# Side-chain changes in a minibinder against a Streptomyces DUF3168 protein

The starting design is a 63-residue minibinder that lays two helices across the strands and neighboring loops of its target, a DUF3168 domain-containing protein from Streptomyces. All structures and outcomes described here are computed predictions, not experimental measurements.

Target sequence: MIDRAPVSEALQHLIVKATGRPCGLGALPLVNGKPAEVPYVVLYPLGGPVGGAPLADASEDAELVYQLTSVAGRTDQAEWMADRGRRAVLERAPSGAWRNSLEIPGVDVWGRELDADDGTDTTASAQGVVTSSQRYRLSATSRT

Starting design: MSYFERSMQTLREAAERNTRQFLRYVSEQSSGATIAFYTALFLIVMRDIGQFVAMLVEEERRR

Predicted complex (target, then binder):
Amino acid sequence: MIDRAPVSEALQHLIVKATGRPCGLGALPLVNGKPAEVPYVVLYPLGGPVGGAPLADASEDAELVYQLTSVAGRTDQAEWMADRGRRAVLERAPSGAWRNSLEIPGVDVWGRELDADDGTDTTASAQGVVTSSQRYRLSATSRT
Amino acid sequence: MSYFERSMQTLREAAERNTRQFLRYVSEQSSGATIAFYTALFLIVMRDIGQFVAMLVEEERRR
């Protein structure tokens, strides 16, 4: 079994670094007890079931699903935020390695993929809120 | 607790926390525009939590 919390924290920190903006974990990011000024990201950890495939040793492997919802006042800003997040998670360096490592003690994240892209939602744009949401799947193995 | 039960509890706690924060912010506002803005932010969080609940229920049904 892989502990989800360290993976969630690592991903949260990676998104803050990539966007330069606050990232909440399962909740709106707060500044002085109030919602952070847009733009920001909310990262939702969805724990995945341990292994569905019978061909691997599922006791040490996990598929971890996360959704990133970028929140901004304008469409261009929401999309820019989402693009920064996507590059942070999926981009490769020239060497072929992931551009941004996920350093988690005792855990090897060997796969990262875009699971779904729900795109940009402008339904609340009259209230000054535009969102863009993507779901990522991390494939991980415990070293312990 | 099972992995499913822990995940559901985490999402329930997130929903409760966000609801408390929303009610506190709205109760202190006199501007309709500000209330609408906070309402939109709140509804987005609740939409996203609801999507995760649906995914967890579907995964559990397949076990």

Helix 2 supplies most of the interface. Its Asp48 hydrogen-bonds to target Tyr44, Gln67 and Thr69, and its Arg47 forms a salt bridge with target Asp121. Nonpolar residues flank this polar center: binder Leu41, Ile44 and Val45 cover target Leu28, Val129 and Thr131, while binder Phe52, Met55 and Leu56 gather around target Leu46. Helix 1 meets the target's loops through binder Tyr3, Asn18 and Tyr25.

Each design is made from, and compared with, the parent sequence, meaning the best design so far.

## A14G+Y38R

The pair A14G+Y38R is predicted to weaken binding and is dropped. In the parent sequence, Ala14 on helix 1 grazes target Gly26, and Tyr38 on helix 2 rests against target Pro35. The variant cannot be placed reliably on the target. Glycine may loosen the helix, and arginine gives up an aromatic ring suited to proline, but these effects cannot be separated.

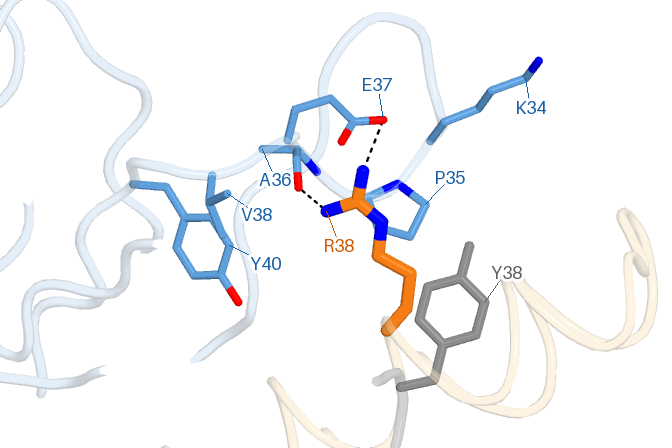
Y38R near target Lys34, Pro35 and Val38, with the old side chain in gray, the new one in orange and target residues in blue. Each close-up shows one of several predicted models, with close polar atoms joined by dashes; the text follows the consensus of the predictions, so the two can differ.

## I49E

Predicted affinity is lower with I49E. Binder Ile49, on helix 2, only brushes target Tyr44, and the glutamate design has no dependable pose. A charge may be poorly tolerated beside that aromatic ring and next to the binder's own Asp48.

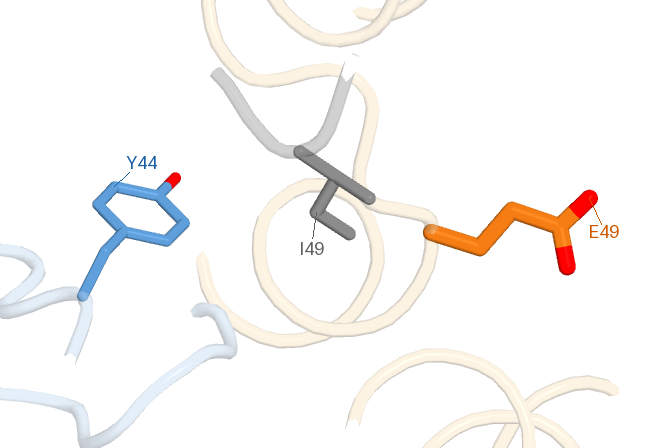
I49E beside target Tyr44, with the variant superimposed on the parent's pose.

## N18V+A40V

Together, N18V+A40V are computed to be unfavorable. Binder Asn18 lies against target Ala27, and binder Ala40 sits against target loop residues Gln127 and Val129. The new contacts are uncertain. Branched valine could crowd either site or destabilize a helix, so neither change can be singled out.

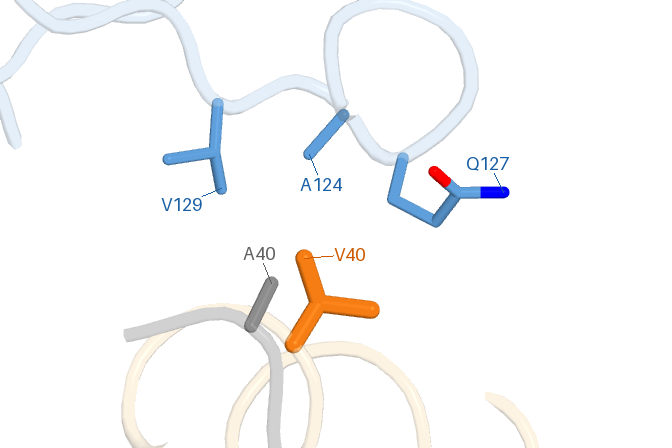
A40V with target Ala124, Gln127 and Val129.

## D48I

D48I is predicted to weaken binding. Isoleucine cannot make the hydrogen bonds that binder Asp48 forms with target Tyr44, Gln67 and Thr69, and no trustworthy pose emerges. The hydroxyl and amide groups on these strands probably need a polar partner.

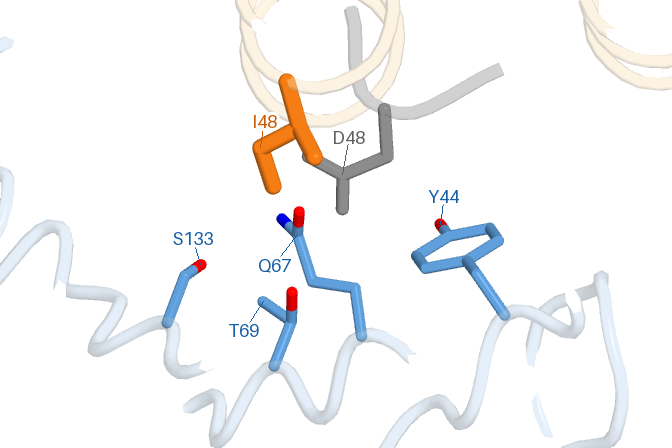
D48I among target Tyr44, Gln67, Thr69 and Ser133.

## Q21I+D48L

The design carrying Q21I+D48L has lower predicted affinity, so the starting design remains the parent sequence. Binder Gln21, on helix 1, makes only glancing contact with target Leu30, and the variant's placement is uncertain. Leucine at position 48 removes the same hydrogen-bonding group as isoleucine did, a plausible cause, although Q21I may contribute.

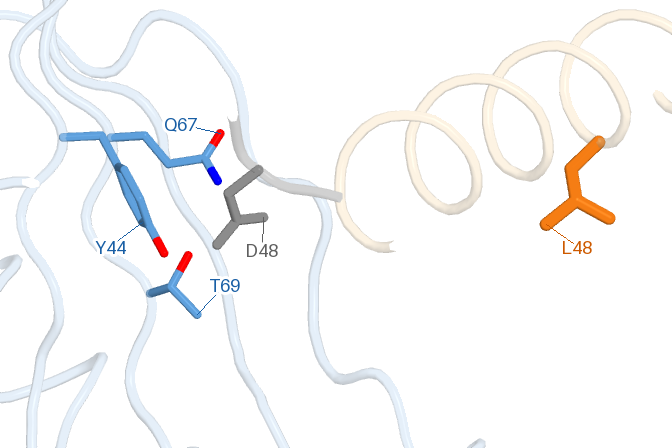
D48L overlaid on the parent's pose, with target Tyr44, Gln67 and Thr69.

## A14M

A14M is predicted to strengthen binding greatly, and this design becomes the parent sequence. Where alanine scarcely reached target Gly26, methionine packs against both Gly26 and Tyr44. Its long, flexible side chain likely fills space between helix 1 and the target. That apparently outweighs the losses: binder Tyr25 gives up its hydrogen bond to the backbone of target Gly33, and binder Met55 and Leu56 lose contact with target Leu46.

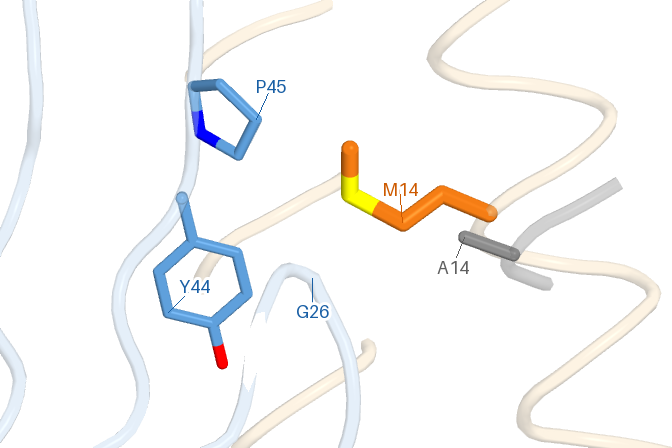
A14M with target Gly26, Tyr44 and Pro45.

## D48N

With D48N, predicted affinity is far lower. Asparagine is close to aspartate in size, yet the hydrogen bonds to target Tyr44, Gln67 and Thr69 give way to faint contact with Gln67, Thr69 and Ser133. Binder Arg47 also loses a hydrogen bond to target Thr131. Polarity alone seems insufficient: the site appears to prefer a carboxylate, which accepts hydrogen bonds through both oxygens.

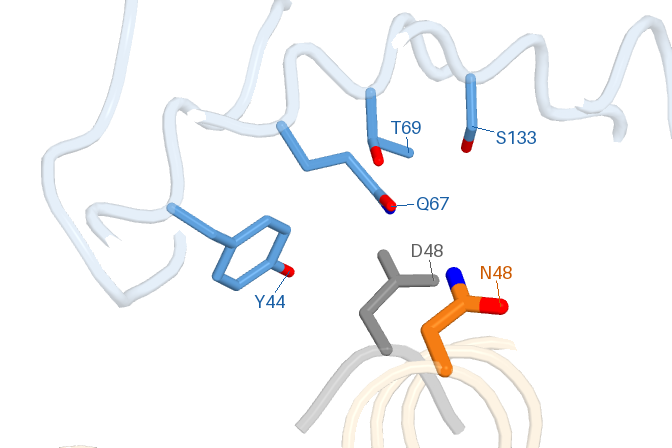
D48N facing target Tyr44, Gln67, Thr69 and Ser133.

## V45A

The change V45A is computed to be unfavorable and is not kept. Binder Val45, on helix 2, packs against target Leu28, whereas alanine merely skims target Tyr44. New contacts elsewhere, including binder Leu41 with target Tyr40, apparently do not make up for the lost nonpolar packing.

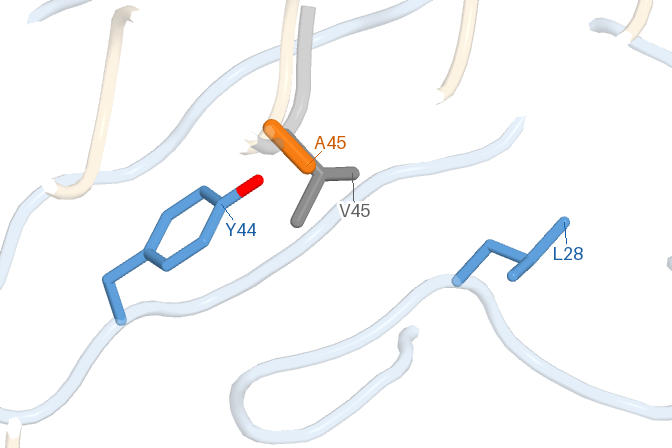
V45A with target Leu28 and Tyr44.

## S7D+F52L

Predicted affinity is higher with S7D+F52L, and both changes join A14M in the parent sequence. On helix 1, Ser7 has no lasting target contact, but Asp7 lies against target Leu46 and hydrogen-bonds to the backbone of target Gly47. On helix 2, Leu52 keeps phenylalanine's contacts with target Tyr44, Leu46 and Gln67. Binder Thr10 and Leu11 now reach target Leu46 too. Aspartate may anchor helix 1, or the smaller leucine may let it settle closer; the pair shares the credit.

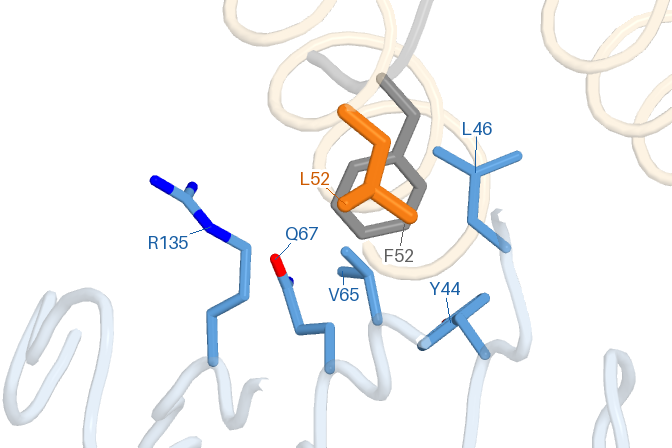
F52L amid target Tyr44, Leu46, Val65, Gln67 and Arg135.

## N18V+I49M

Combining N18V+I49M is predicted to weaken binding. In the parent sequence, Asn18 hydrogen-bonds to the backbone of target Gly26 and touches target Ala27; valine instead meets target Leu28. Binder Met49 contacts target Tyr44, as Ile49 does. The lost hydrogen bond is a plausible cost, but binder Arg17 also switches partners, and neither change is tested alone.

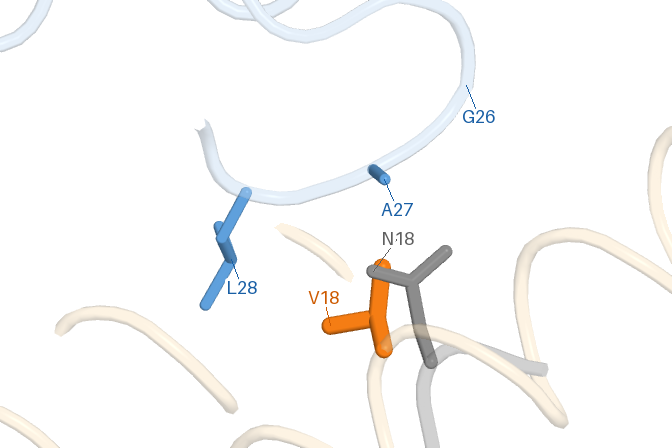
N18V beside target Gly26, Ala27 and Leu28.

## L11K+D48N

L11K+D48N is computed to be strongly unfavorable. Binder Lys11 keeps leucine's contact with target Leu46 and adds hydrogen bonds to the backbone of target Pro45 and Leu46. Binder Asn48 still bonds to target Tyr44, but no longer to Gln67 or Thr69. The binder shifts, and its Met14 leaves target Tyr44. Given its earlier result alone, D48N could explain much of the decline, leaving the lysine's effect unknown.

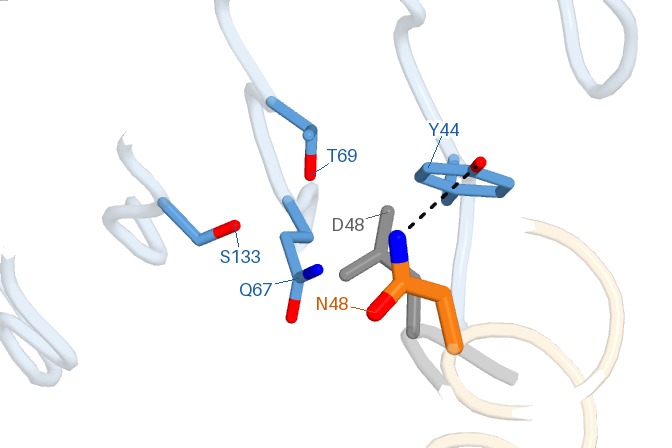
D48N in the paired design, with target Tyr44, Gln67, Thr69 and Ser133.

## Y3R

Y3R leaves predicted affinity about the same, and the parent sequence keeps tyrosine. Near the start of helix 1, Tyr3 lies against target Pro49 and Val50 and hydrogen-bonds to the backbone of target Gly51. Arginine retains only the Val50 contact, suggesting that the other interactions at this edge add little.

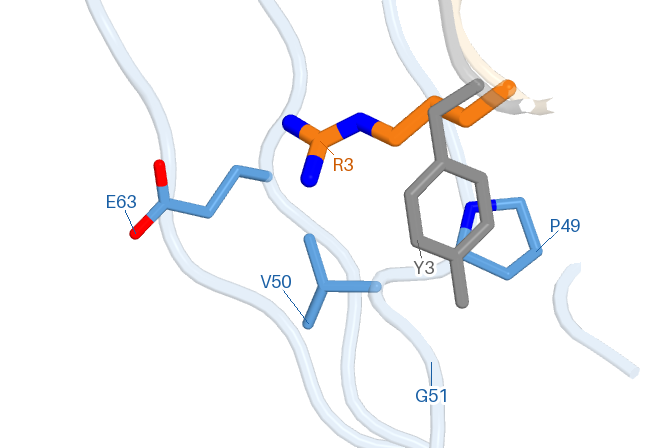
Y3R near target Pro49, Val50, Gly51 and Glu63.

## Y38L

Binding is predicted to weaken sharply with Y38L. Binder Tyr38 rests on target Pro35, while the leucine design cannot be positioned with confidence. Aromatic faces pack well against proline rings, so a need for that flat surface would fit both this result and the earlier design containing arginine here.

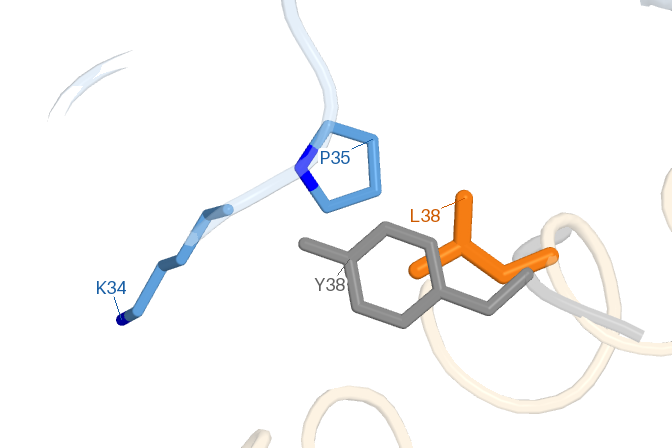
Y38L superimposed on the parent's pose, with target Lys34 and Pro35.

## A36H

For A36H, predicted affinity is much lower. Binder Ala36, on helix 2, has only marginal contact with target Gln127, and the variant yields no reliable pose. The contacts do not explain so large an effect; histidine might disturb the binder's own fold.

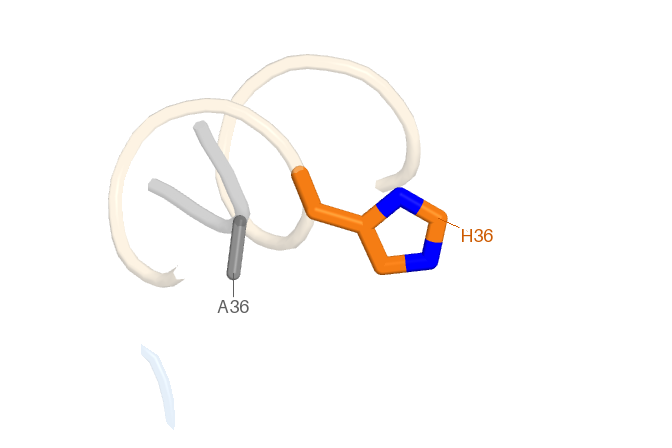
A36H overlaid on the parent's pose, with no target residue near enough to be drawn.

## Y25I

The change Y25I is computed to be roughly neutral and is not carried forward. Binder Tyr25 touches target Leu30 and Pro35, while isoleucine keeps only Pro35. Elsewhere, binder Leu41 gains target Tyr40 and binder Met55 loses target Val65. Unlike position 38, this position seems able to meet the proline without an aromatic ring.

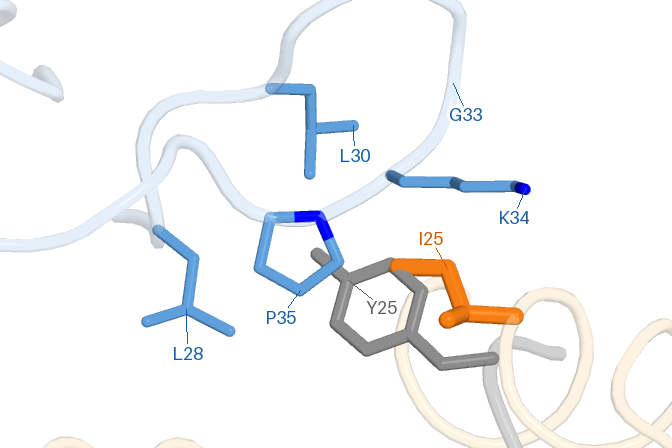
Y25I with target Leu28, Leu30, Gly33, Lys34 and Pro35.

## E28Q+I49S

E28Q+I49S is predicted to weaken binding greatly. On helix 1, Glu28 grazes target Lys34, and glutamine makes no persistent contact. Binder Ser49 hardly reaches target Tyr44, which isoleucine packed against. Binder Met14 also loses that tyrosine, and binder Asp7 and Thr10 stop packing against target Leu46. Small, polar serine may undo this nonpolar cluster, though removing the charge at position 28 could matter too.

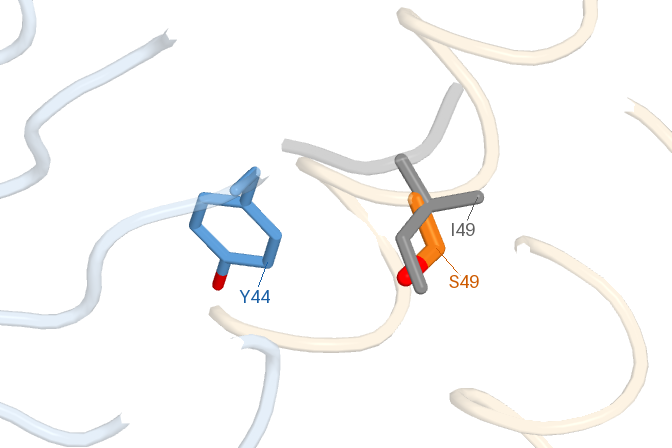
I49S beside target Tyr44.

## The final design: S7D+A14M+F52L

The best design of the series carries S7D+A14M+F52L. Its predicted affinity is far higher than that of the starting design, and its interface is modelled with confidence.

Final sequence: MSYFERDMQTLREMAERNTRQFLRYVSEQSSGATIAFYTALFLIVMRDIGQLVAMLVEEERRR

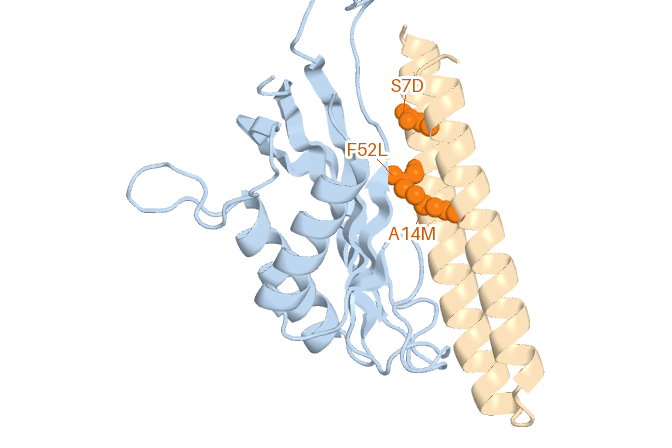
The whole final complex, with the target in pale blue, the binder in pale orange and the side chains of S7D+A14M+F52L as orange spheres.

## What this target wants from a binder

The predictions favor a carboxylate surrounded by close nonpolar packing. At the center, binder Asp48 bonds to target Tyr44, Gln67 and Thr69, with binder Arg47 paired to target Asp121 nearby. Around it, they favor a long nonpolar side chain at binder position 14, where methionine reaches target Tyr44, along with Ile49 against the same ring and Val45 against target Leu28.

Farther out, the favored binder residues are Asp7 and Leu52, as a pair around target Leu46, and aromatic Tyr38 on target Pro35. Keeping binder Asn18 beside the target's Gly26 backbone is also favored, though only paired changes support this. Binder positions 3 and 25 each tolerate the replacement tried.

The predictions argue against uncharged residues at binder position 48, even asparagine, and against charged or small polar residues at 49. They also disfavor shrinking Val45, removing the ring at 38 and replacing the small Ala36 with histidine.